Tuning an antibody Fv against a bacterial FeoA family protein

The target was a bacterial FeoA family protein: MNVTDLKPNQKAIIKHIGDLGDLSHRLVELGITCGEIIKLVRVAPLGNPLEVKVHDERIVMRKEDAKKIEVEEL

The starting design was an antibody Fv: VH: QVQLVQSGAEVKKPGASVKVSCKGSGYEFERSDIHWVRQAPGQRLEWIGEIGPYDGTPKYNQKFKGRVTLTVDISASTAYMELSSLRSEDTAVYYCARESDEGPIGIWGQGTLVTVSS VL: DVVMTQSPLSLPVTPGEPASISCRSSQSLVNLYGFKYLNWYLQKPGQSPQLLIYNASNRASGVPDRFSGSGSGTDFTLKISRVEAEDVGVYYCMQELQEPYTFGQGTKVEIK

Here is the predicted structure of the unmutated complex.
Amino acid sequence: MNVTDLKPNQKAIIKHIGDLGDLSHRLVELGITCGEIIKLVRVAPLGNPLEVKVHDERIVMRKEDAKKIEVEEL
Amino acid sequence: QVQLVQSGAEVKKPGASVKVSCKGSGYEFERSDIHWVRQAPGQRLEWIGEIGPYDGTPKYNQKFKGRVTLTVDISASTAYMELSSLRSEDTAVYYCARESDEGPIGIWGQGTLVTVSS
Amino acid sequence: DVVMTQSPLSLPVTPGEPASISCRSSQSLVNLYGFKYLNWYLQKPGQSPQLLIYNASNRASGVPDRFSGSGSGTDFTLKISRVEAEDVGVYYCMQELQEPYTFGQGTKVEIK
């Protein structure tokens, strides 16, 4: 399952982060890697973009990028 | 039904501490963060802080400058707020709350009156 | 801290009439992607607050469609198209943009 499969307020463990280009480097700088807990905070009315939270970092990403983040339910 | 049930009213003297409990039921407790909010008589609601049950990392409103401690006991499905060095201006109803299924803070406990008097 | 300012603070209404409550923030509550970090709550007499509106305009589950929210930037409005007796209580706006989260002063709605 990936981030787009989560419901609002749902938390999961990051298992794999695909190639997100520049966003990949940004996530690493923020300490967002496999094994971290990610929370889906909200989704825009049309399903794109999504807002997630990891630790105290609020991150808005496109649905296409969120699909490349594989997660495991807690 | 999703519920947050809080401990009963407390009367404290200045300088004491109070610990309020908030028991969650009807959902998986670790899935939602717990927020604490207070309302002094005739005053607006005031956010105290939040804690994520699974990761246990609290965040605090700096107004309380080390007087508040938020903890959780996942096995008991219970969050706690402890406020120390109580003053008369800490007299308020203290609420716990969690995020609704839509995402925003939306499910509230019944409130706990804490009275601080000489 | 983000300062939230409501008006009016007291709003006596006749049942069946519309009501309107204003909320202004000291800084924009809208991000570049159009998320609006503004919620509305109703605290009925003797009860805990209940979520009415989130994201400025989205009704929470179970909230009647006579409640609507609008606004962007720093100015937001809650409207009740036809006030009913069960709508009495104190209405609060709240910002969820940045910590500490802050509330407006409240608007007391009561039947005159």
């Amino acid at each position: 399952m990936n981030v787009t499969d989560l419901k609002p307020n749902q938390k999961a463990i990051i298992k794999h982060i695909g190639d997100l280009g520049d966003l990949s480097h940004r996530l690493v700088e923020l300490g967002i890697t496999c094994g971290e807990i990610i929370k889906l905070v909200r989704v825009a009315p049309l399903g794109n973009p999504l807002e997630v939270k990891v630790h105290d970092e609020r991150i808005v990403m496109r649905k296409e990028d969120a699909k490349k983040i594989e997660v495991e339910e807690l | 039904q999703v519920q947050l049930v809080q401990s009963g009213a407390e009367v404290k003297k200045p300088g004491a501490s109070v610990k309020v409990s908030c028991k969650g039921s009807g959902y998986e407790f670790e899935r939602s963060d717990i927020h604490w909010v207070r309302q002094a008589p005739g005053q607006r609601l005031e956010w105290i802080g939040e804690i994520g049950p699974y990761d246990g990392t609290p965040k605090y409103n700096q107004k309380f400058k080390g007087r508040v401690t938020l903890t959780v006991d996942i096995s008991a499905s219970t969050a706690y707020m402890e406020l120390s060095s109580l003053r008369s201006e800490d007299t308020a109803v203290y609420y716990c709350a969690r995020e609704s299924d839509e995402g925003p803070i939306g499910i509230w406990g019944q409130g706990t009156l804490v009275t601080v008097s000489s | 801290d983000v300062v939230m300012t409501q008006s009016p603070l007291s709003l006596p209404v006749t049942p069946g009439e519309p009501a309107s409550i204003s909320c202004r923030s000291s800084q924009s509550l809208v991000n570049l992607y159009g998320f609006k970090y503004l919620n509305w709550y109703l605290q009925k007499p003797g009860q805990s607050p209940q979520l009415l509106i989130y994201n400025a305009s989205n009704r929470a589950s179970g909230v009647p469609d006579r409640f609507s929210g609008s606004g962007s930037g720093t100015d937001f409005t809650l409207k009740i198209s036809r006030v009913e007796a069960e709508d009495v209580g104190v209405y609060y706006c709240m910002q969820e943009l940045q910590e500490p989260y802050t509330f407006g002063q409240g608007t007391k709605v009561e039947i005159k």

All structures and binding outcomes here are computed predictions, with no measurements behind them. The prefixes H: and L: mark the antibody's heavy and light chains, each numbered sequentially, and target residues carry no prefix.

In the starting model, the heavy chain relied largely on charge. H:D33 formed salt bridges with target K11 and K39, H:E99 paired with K39 while resting against N9, and H:K59 paired with D56. H:Y54 lay against target I37 and L74. On the light chain, L:Y33, L:F35 and L:Y37 covered a target patch including R42, P49, E51 and V60, while L:E96 and L:L97 made backbone hydrogen bonds to R58. This design was the first running best.

1. H:R31F with L:N31W was predicted to be highly detrimental to binding relative to the running best. The arginine had only grazed target N9 and Q10, and the asparagine V60. The candidate could not be placed reliably, so whether either bulky ring crowded the interface remained unclear.

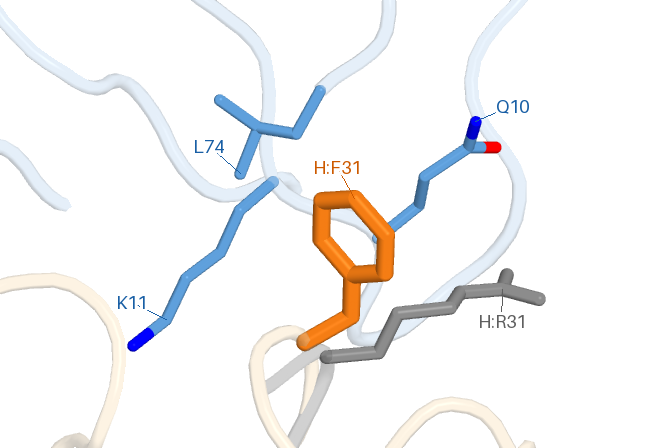
H:R31F overlaid on the earlier pose, with the old side chain gray, the new one orange, and target Q10, K11 and L74 blue. Here and below, any dashes link polar atoms that lie close in one sampled model; the discussion ignores those that don't recur across predictions.

2. The H:R31L and H:G52R variant seemed, by prediction, to bind less strongly than the running best. H:G52 had lightly touched target K11, so an arginine there might meet like-charge repulsion. No dependable pose supported that idea, and the leucine could also have contributed.

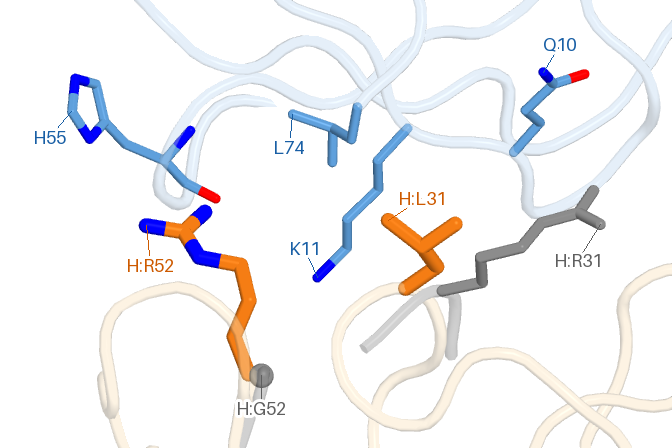
H:R31L and H:G52R overlaid on the earlier pose, near target Q10, K11, H55 and L74.

3. The L:Y33S and L:N55G variant performed far worse than the running best in the model. The tyrosine had covered target P49 and V60, while the asparagine had skimmed R42. Shrinking both plausibly gave up useful contact surface, though the new binding geometry was uncertain.

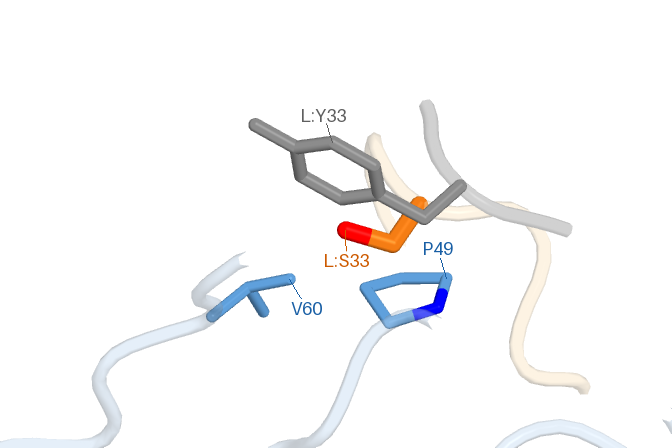
L:Y33S beside target P49 and V60.

4. H:S100N left the binder's predicted grip on the target about the same. The serine had brushed target N9, and the asparagine made a backbone hydrogen bond to it. That bond brought no evident advantage, and the mutation was not kept.

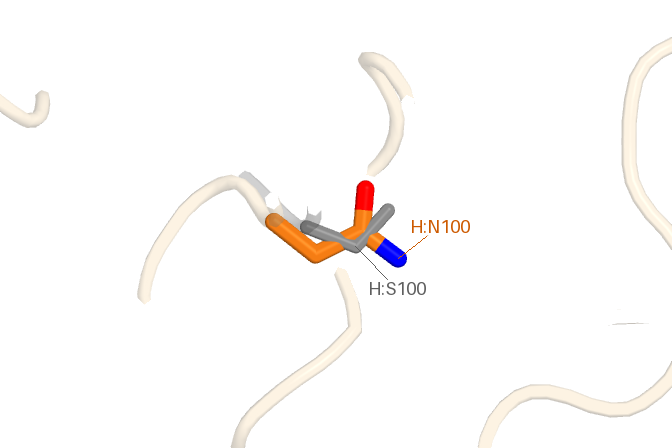
H:S100N, with no target residue close enough to be drawn.

5. H:E99D was predicted to be highly beneficial for binding relative to the running best. Aspartate kept glutamate's salt bridge to target K39 and its contact with N9, and neighbouring H:S100 gained a backbone hydrogen bond to N9. A similar bond had not helped candidate 4, so the shorter acid may simply have let the loop fit better. This became the running best.

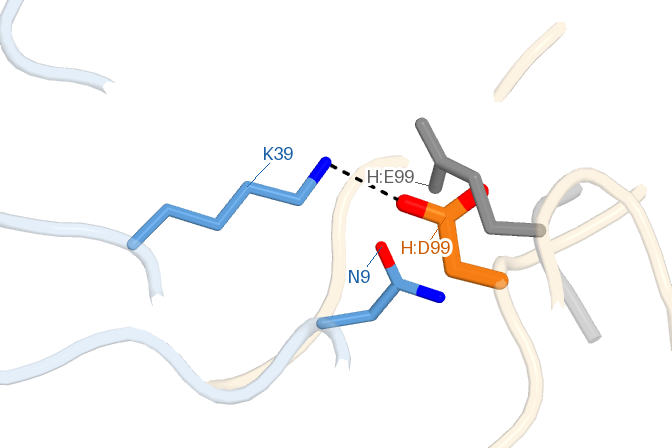
H:E99D beside target N9 and K39.

6. The H:R31M and H:K59I variant appeared in the model to bind far less strongly than the running best. In that design, H:R31 now formed a salt bridge with target E73 and a hydrogen bond to the L74 backbone, whereas methionine merely leaned on Q10 and L74. Isoleucine removed a like-charge approach to target K53 but reduced the D56 salt bridge to simple packing. New polar contacts elsewhere, including H:E50 with target K53, apparently could not compensate.

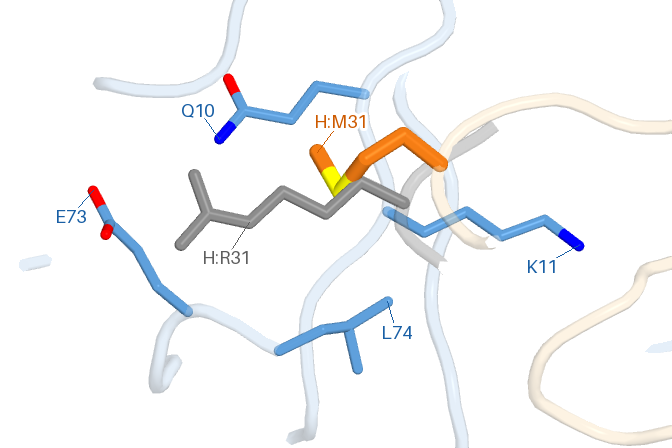
H:R31M among target Q10, K11, E73 and L74.

7. The H:D99Q and H:G103S variant was computed to perform far worse than the running best. The aspartate had paired with target K39, and the glycine backbone had bonded to N9. No trustworthy pose emerged. Neutral glutamine cannot form a salt bridge, a plausible cost, but serine may also have disturbed the loop.

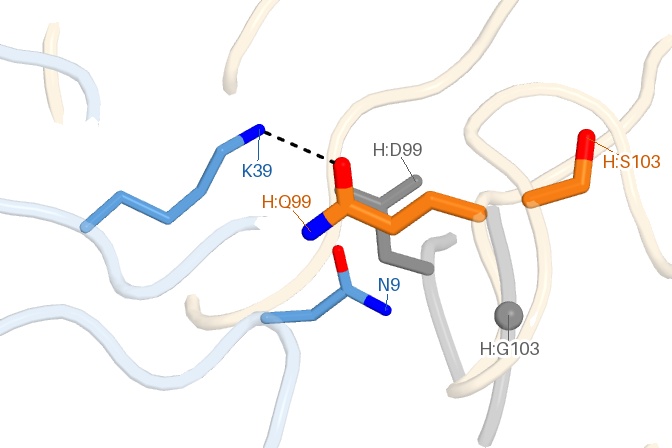
H:D99Q and H:G103S beside target N9 and K39.

8. H:E30W made the binder neither noticeably more nor less sticky in the prediction. Glutamate had scarcely reached target L74, whereas tryptophan lay against it and hydrogen-bonded to its backbone. Despite the closer contact, the running best stayed unchanged.

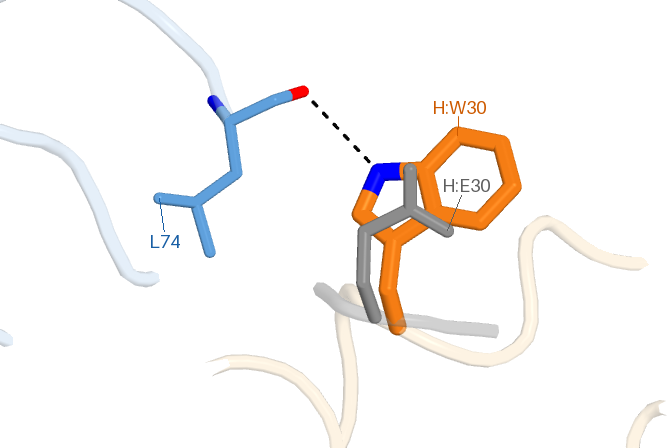
H:E30W beside target L74.

9. H:G103E with L:Y33F was expected to harm binding greatly relative to the running best. Phenylalanine kept the contact with target V60 and also met P49, but glutamate lost glycine's backbone bond to N9. The H:R31 bridge to target E73 and the L:L97 bond to R58 also disappeared. These losses suggested a disturbed fit, without isolating either mutation.

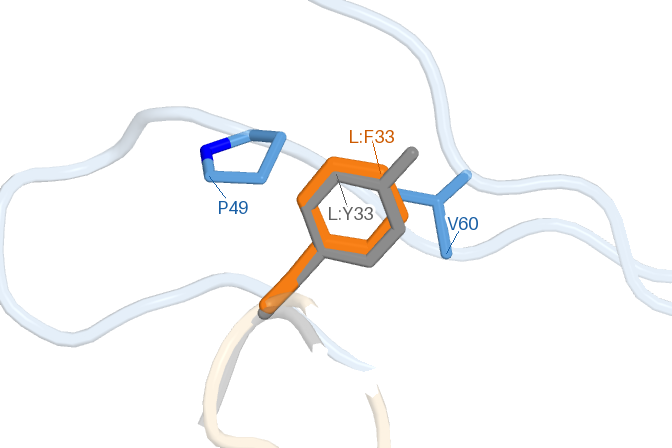
L:Y33F beside target P49 and V60.

10. The H:R31S variant seemed to bind less strongly than the running best in the model. Serine made only glancing contacts, giving up the salt bridge to target E73 and the bond to the L74 backbone. This single change suggested that arginine's reach and charge were useful.

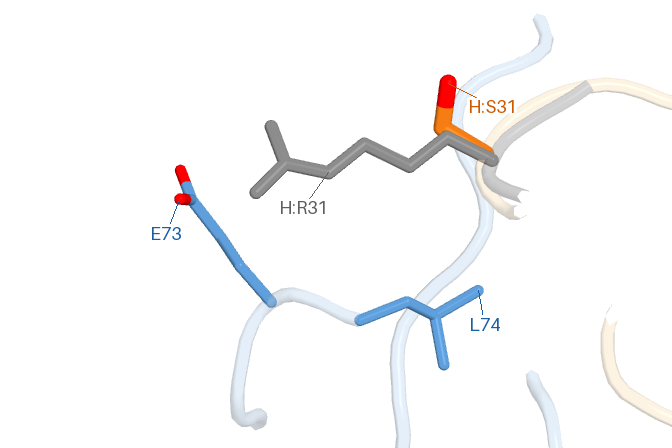
H:R31S beside target E73 and L74.

11. The H:D33Y variant performed far worse than the running best in the prediction. Aspartate had engaged both target K11 and K39, and the tyrosine variant found no convincing placement. A large neutral ring was probably a poor substitute for a compact acid beside these lysines.

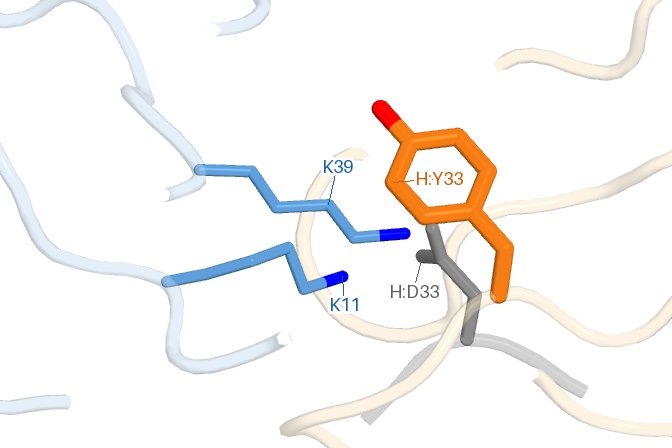
H:D33Y beside target K11 and K39.

12. H:Y54M with L:Y37K rendered the modelled binder far less sticky. H:Y54 had covered target I13, I37 and L74, while L:Y37 had hydrogen-bonded to E51 and lain against R42 and R58. Those arginines might repel a lysine, but with both rings gone and the pose uncertain, the cause stayed open.

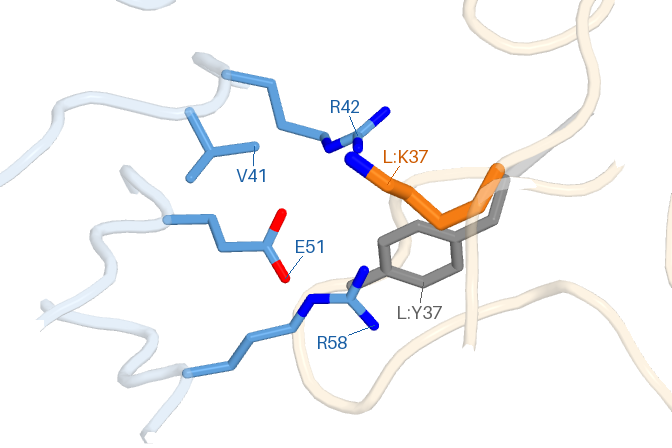
L:Y37K overlaid on the earlier pose, near target V41, R42, E51 and R58.

13. H:D33I with L:F35Y was predicted to be strongly detrimental relative to the running best. No reliable complex resulted. As in candidate 11, losing the acid facing target K11 and K39 could have sufficed. The effect of adding a hydroxyl to L:F35, which had nestled against target R42, A44, P49, E51 and V60, could not be separated.

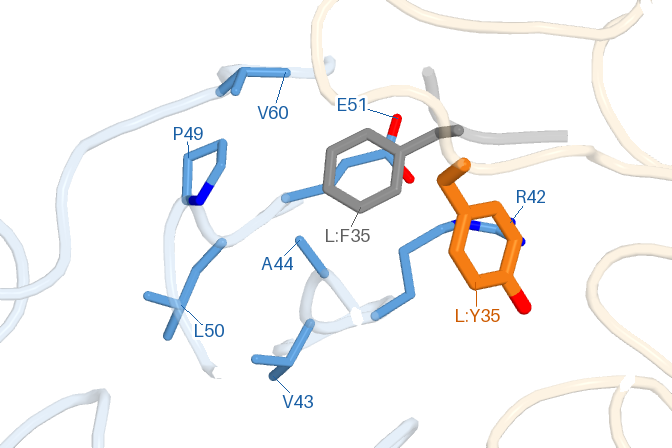
L:F35Y overlaid on the earlier pose, with target residues including R42, A44, P49, E51 and V60.

14. The L:N55E variant appeared, by computation, to bind less strongly than the running best. A hydrogen bond to target R42 became a salt bridge with added packing, so the contacts did not explain the decline. Stripping water from the new charge may have cost more than the pairing returned.

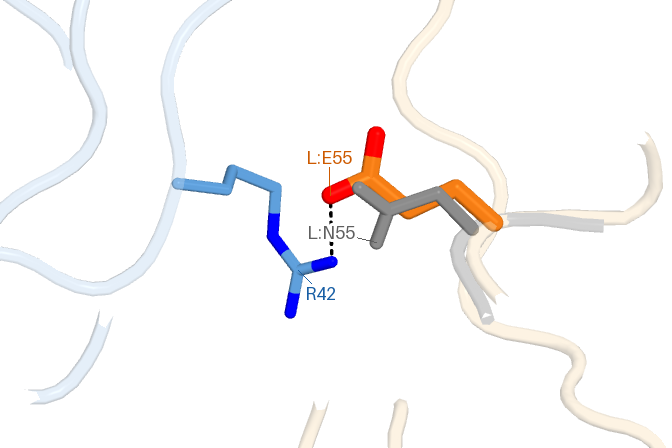
L:N55E beside target R42.

15. The H:E30W and H:G52F variant was predicted to perform better than the running best. Tryptophan again engaged target L74, while phenylalanine reached K11, I37 and L74 where glycine had hardly touched K11. Since H:E30W alone had been neutral, the gain probably came from phenylalanine filling space over this largely nonpolar surface, alone or with tryptophan's help. Both mutations joined H:E99D in the running best.

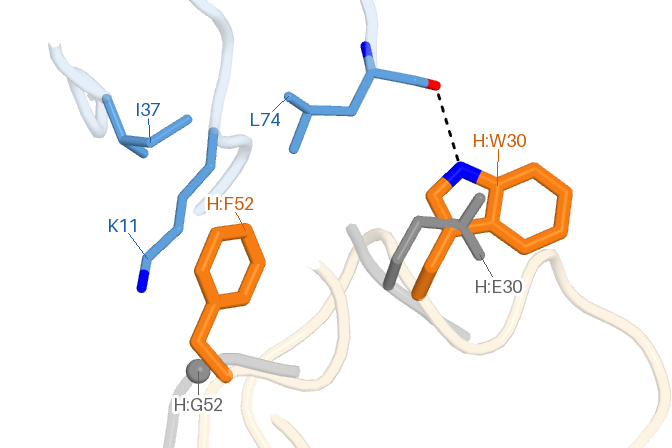
H:G52F and H:E30W beside target K11, I37 and L74.

16. H:S32N with L:Y33W rendered the binder stickier in the prediction. Asparagine brushed target N9, where serine had made no steady contact, and tryptophan took over tyrosine's place on P49 and V60. H:Y54 lost contact with target I13. The broader ring may have covered its patch better, though neither mutation was tested alone. Both were carried forward.

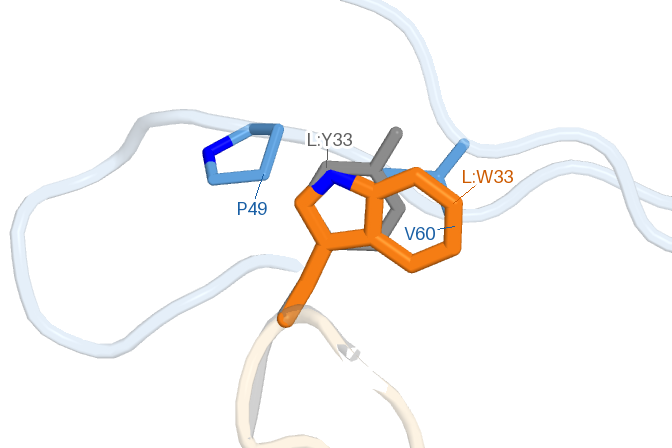
L:Y33W beside target P49 and V60.

17. H:P104H with L:L97T was expected to be detrimental to binding relative to the running best. Threonine preserved the backbone bond to target R58, while histidine lost proline's faint contact with N9. Elsewhere, some hydrogen bonds appeared, but H:W30 and H:R31 lost theirs to target L74, and the E73 salt bridge broke. Replacing the rigid proline might have shifted the heavy chain.

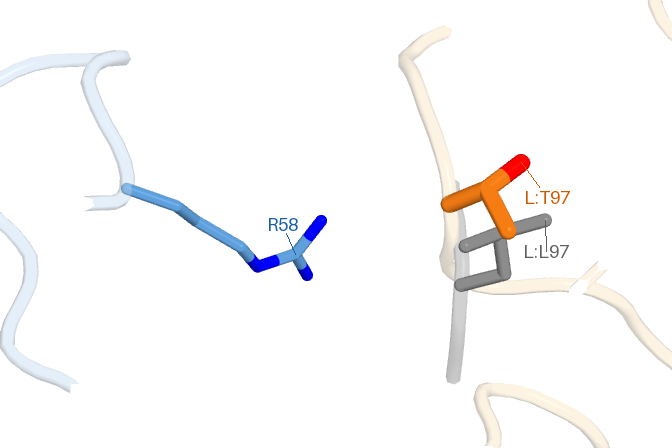
L:L97T beside target R58.

18. The L:E96Q variant seemed, in the model, to bind far less strongly than the running best. Glutamine kept the backbone bond to target R58 but lost the salt bridge that glutamate now made with R42. Among other shifts, H:D33 lost its bridge to target K39. Because the two side chains are similar in size, charge was the likely reason.

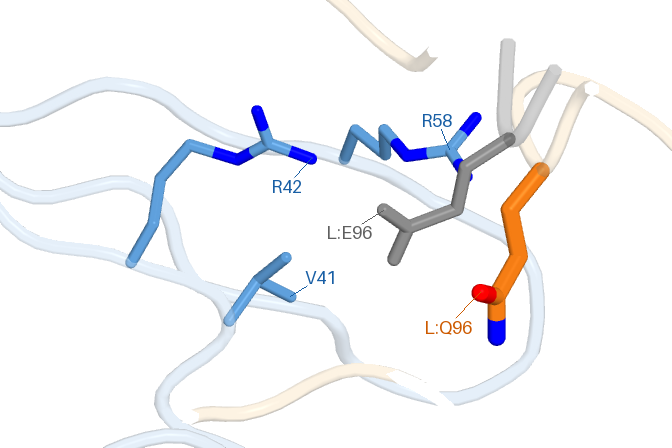
L:E96Q beside target V41, R42 and R58.

The overall best was candidate 16, which carried H:E30W, H:S32N, H:G52F, H:E99D and L:Y33W. It was predicted to bind far better than the start, with a confidently modelled interface.

Its sequence was: VH: QVQLVQSGAEVKKPGASVKVSCKGSGYEFWRNDIHWVRQAPGQRLEWIGEIFPYDGTPKYNQKFKGRVTLTVDISASTAYMELSSLRSEDTAVYYCARDSDEGPIGIWGQGTLVTVSS VL: DVVMTQSPLSLPVTPGEPASISCRSSQSLVNLWGFKYLNWYLQKPGQSPQLLIYNASNRASGVPDRFSGSGSGTDFTLKISRVEAEDVGVYYCMQELQEPYTFGQGTKVEIK

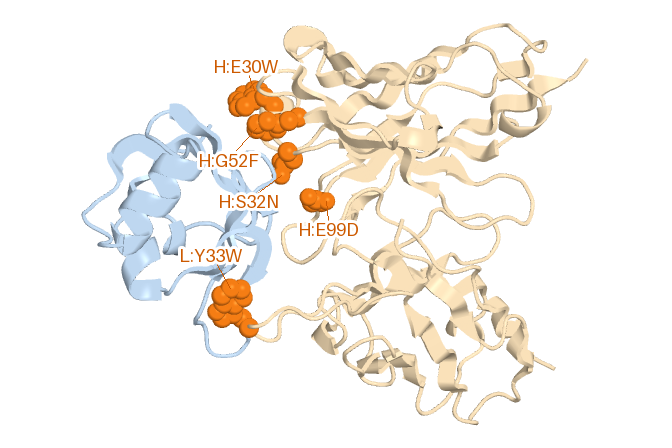
The final complex, with the target pale blue, the binder pale orange, and side chains that differ from the start as orange spheres.

For this target, the predictions favored well-placed opposite charges: aspartate at H:33 facing target K11 and K39, aspartate over glutamate at H:99 facing K39, glutamate at L:96 facing R42, and arginine at H:31 reaching E73. Each preference had support from a single mutation.

They also favored aromatic cover on two patches, with H:F52 and H:Y54 over target I37 and L74, and L:W33, L:F35 and L:Y37 across P49, V60, R42 and E51. That evidence came from paired mutations and was less specific, as was the case for keeping H:K59 opposite target D56 and H:G103 beside N9.

The predictions disfavored neutralizing the key charges or trading interface rings for small or charged side chains. Nor did they reward every new contact: added hydrogen bonds at H:30 and H:100 were neutral on their own, and a new salt bridge at L:55 came with weaker predicted binding.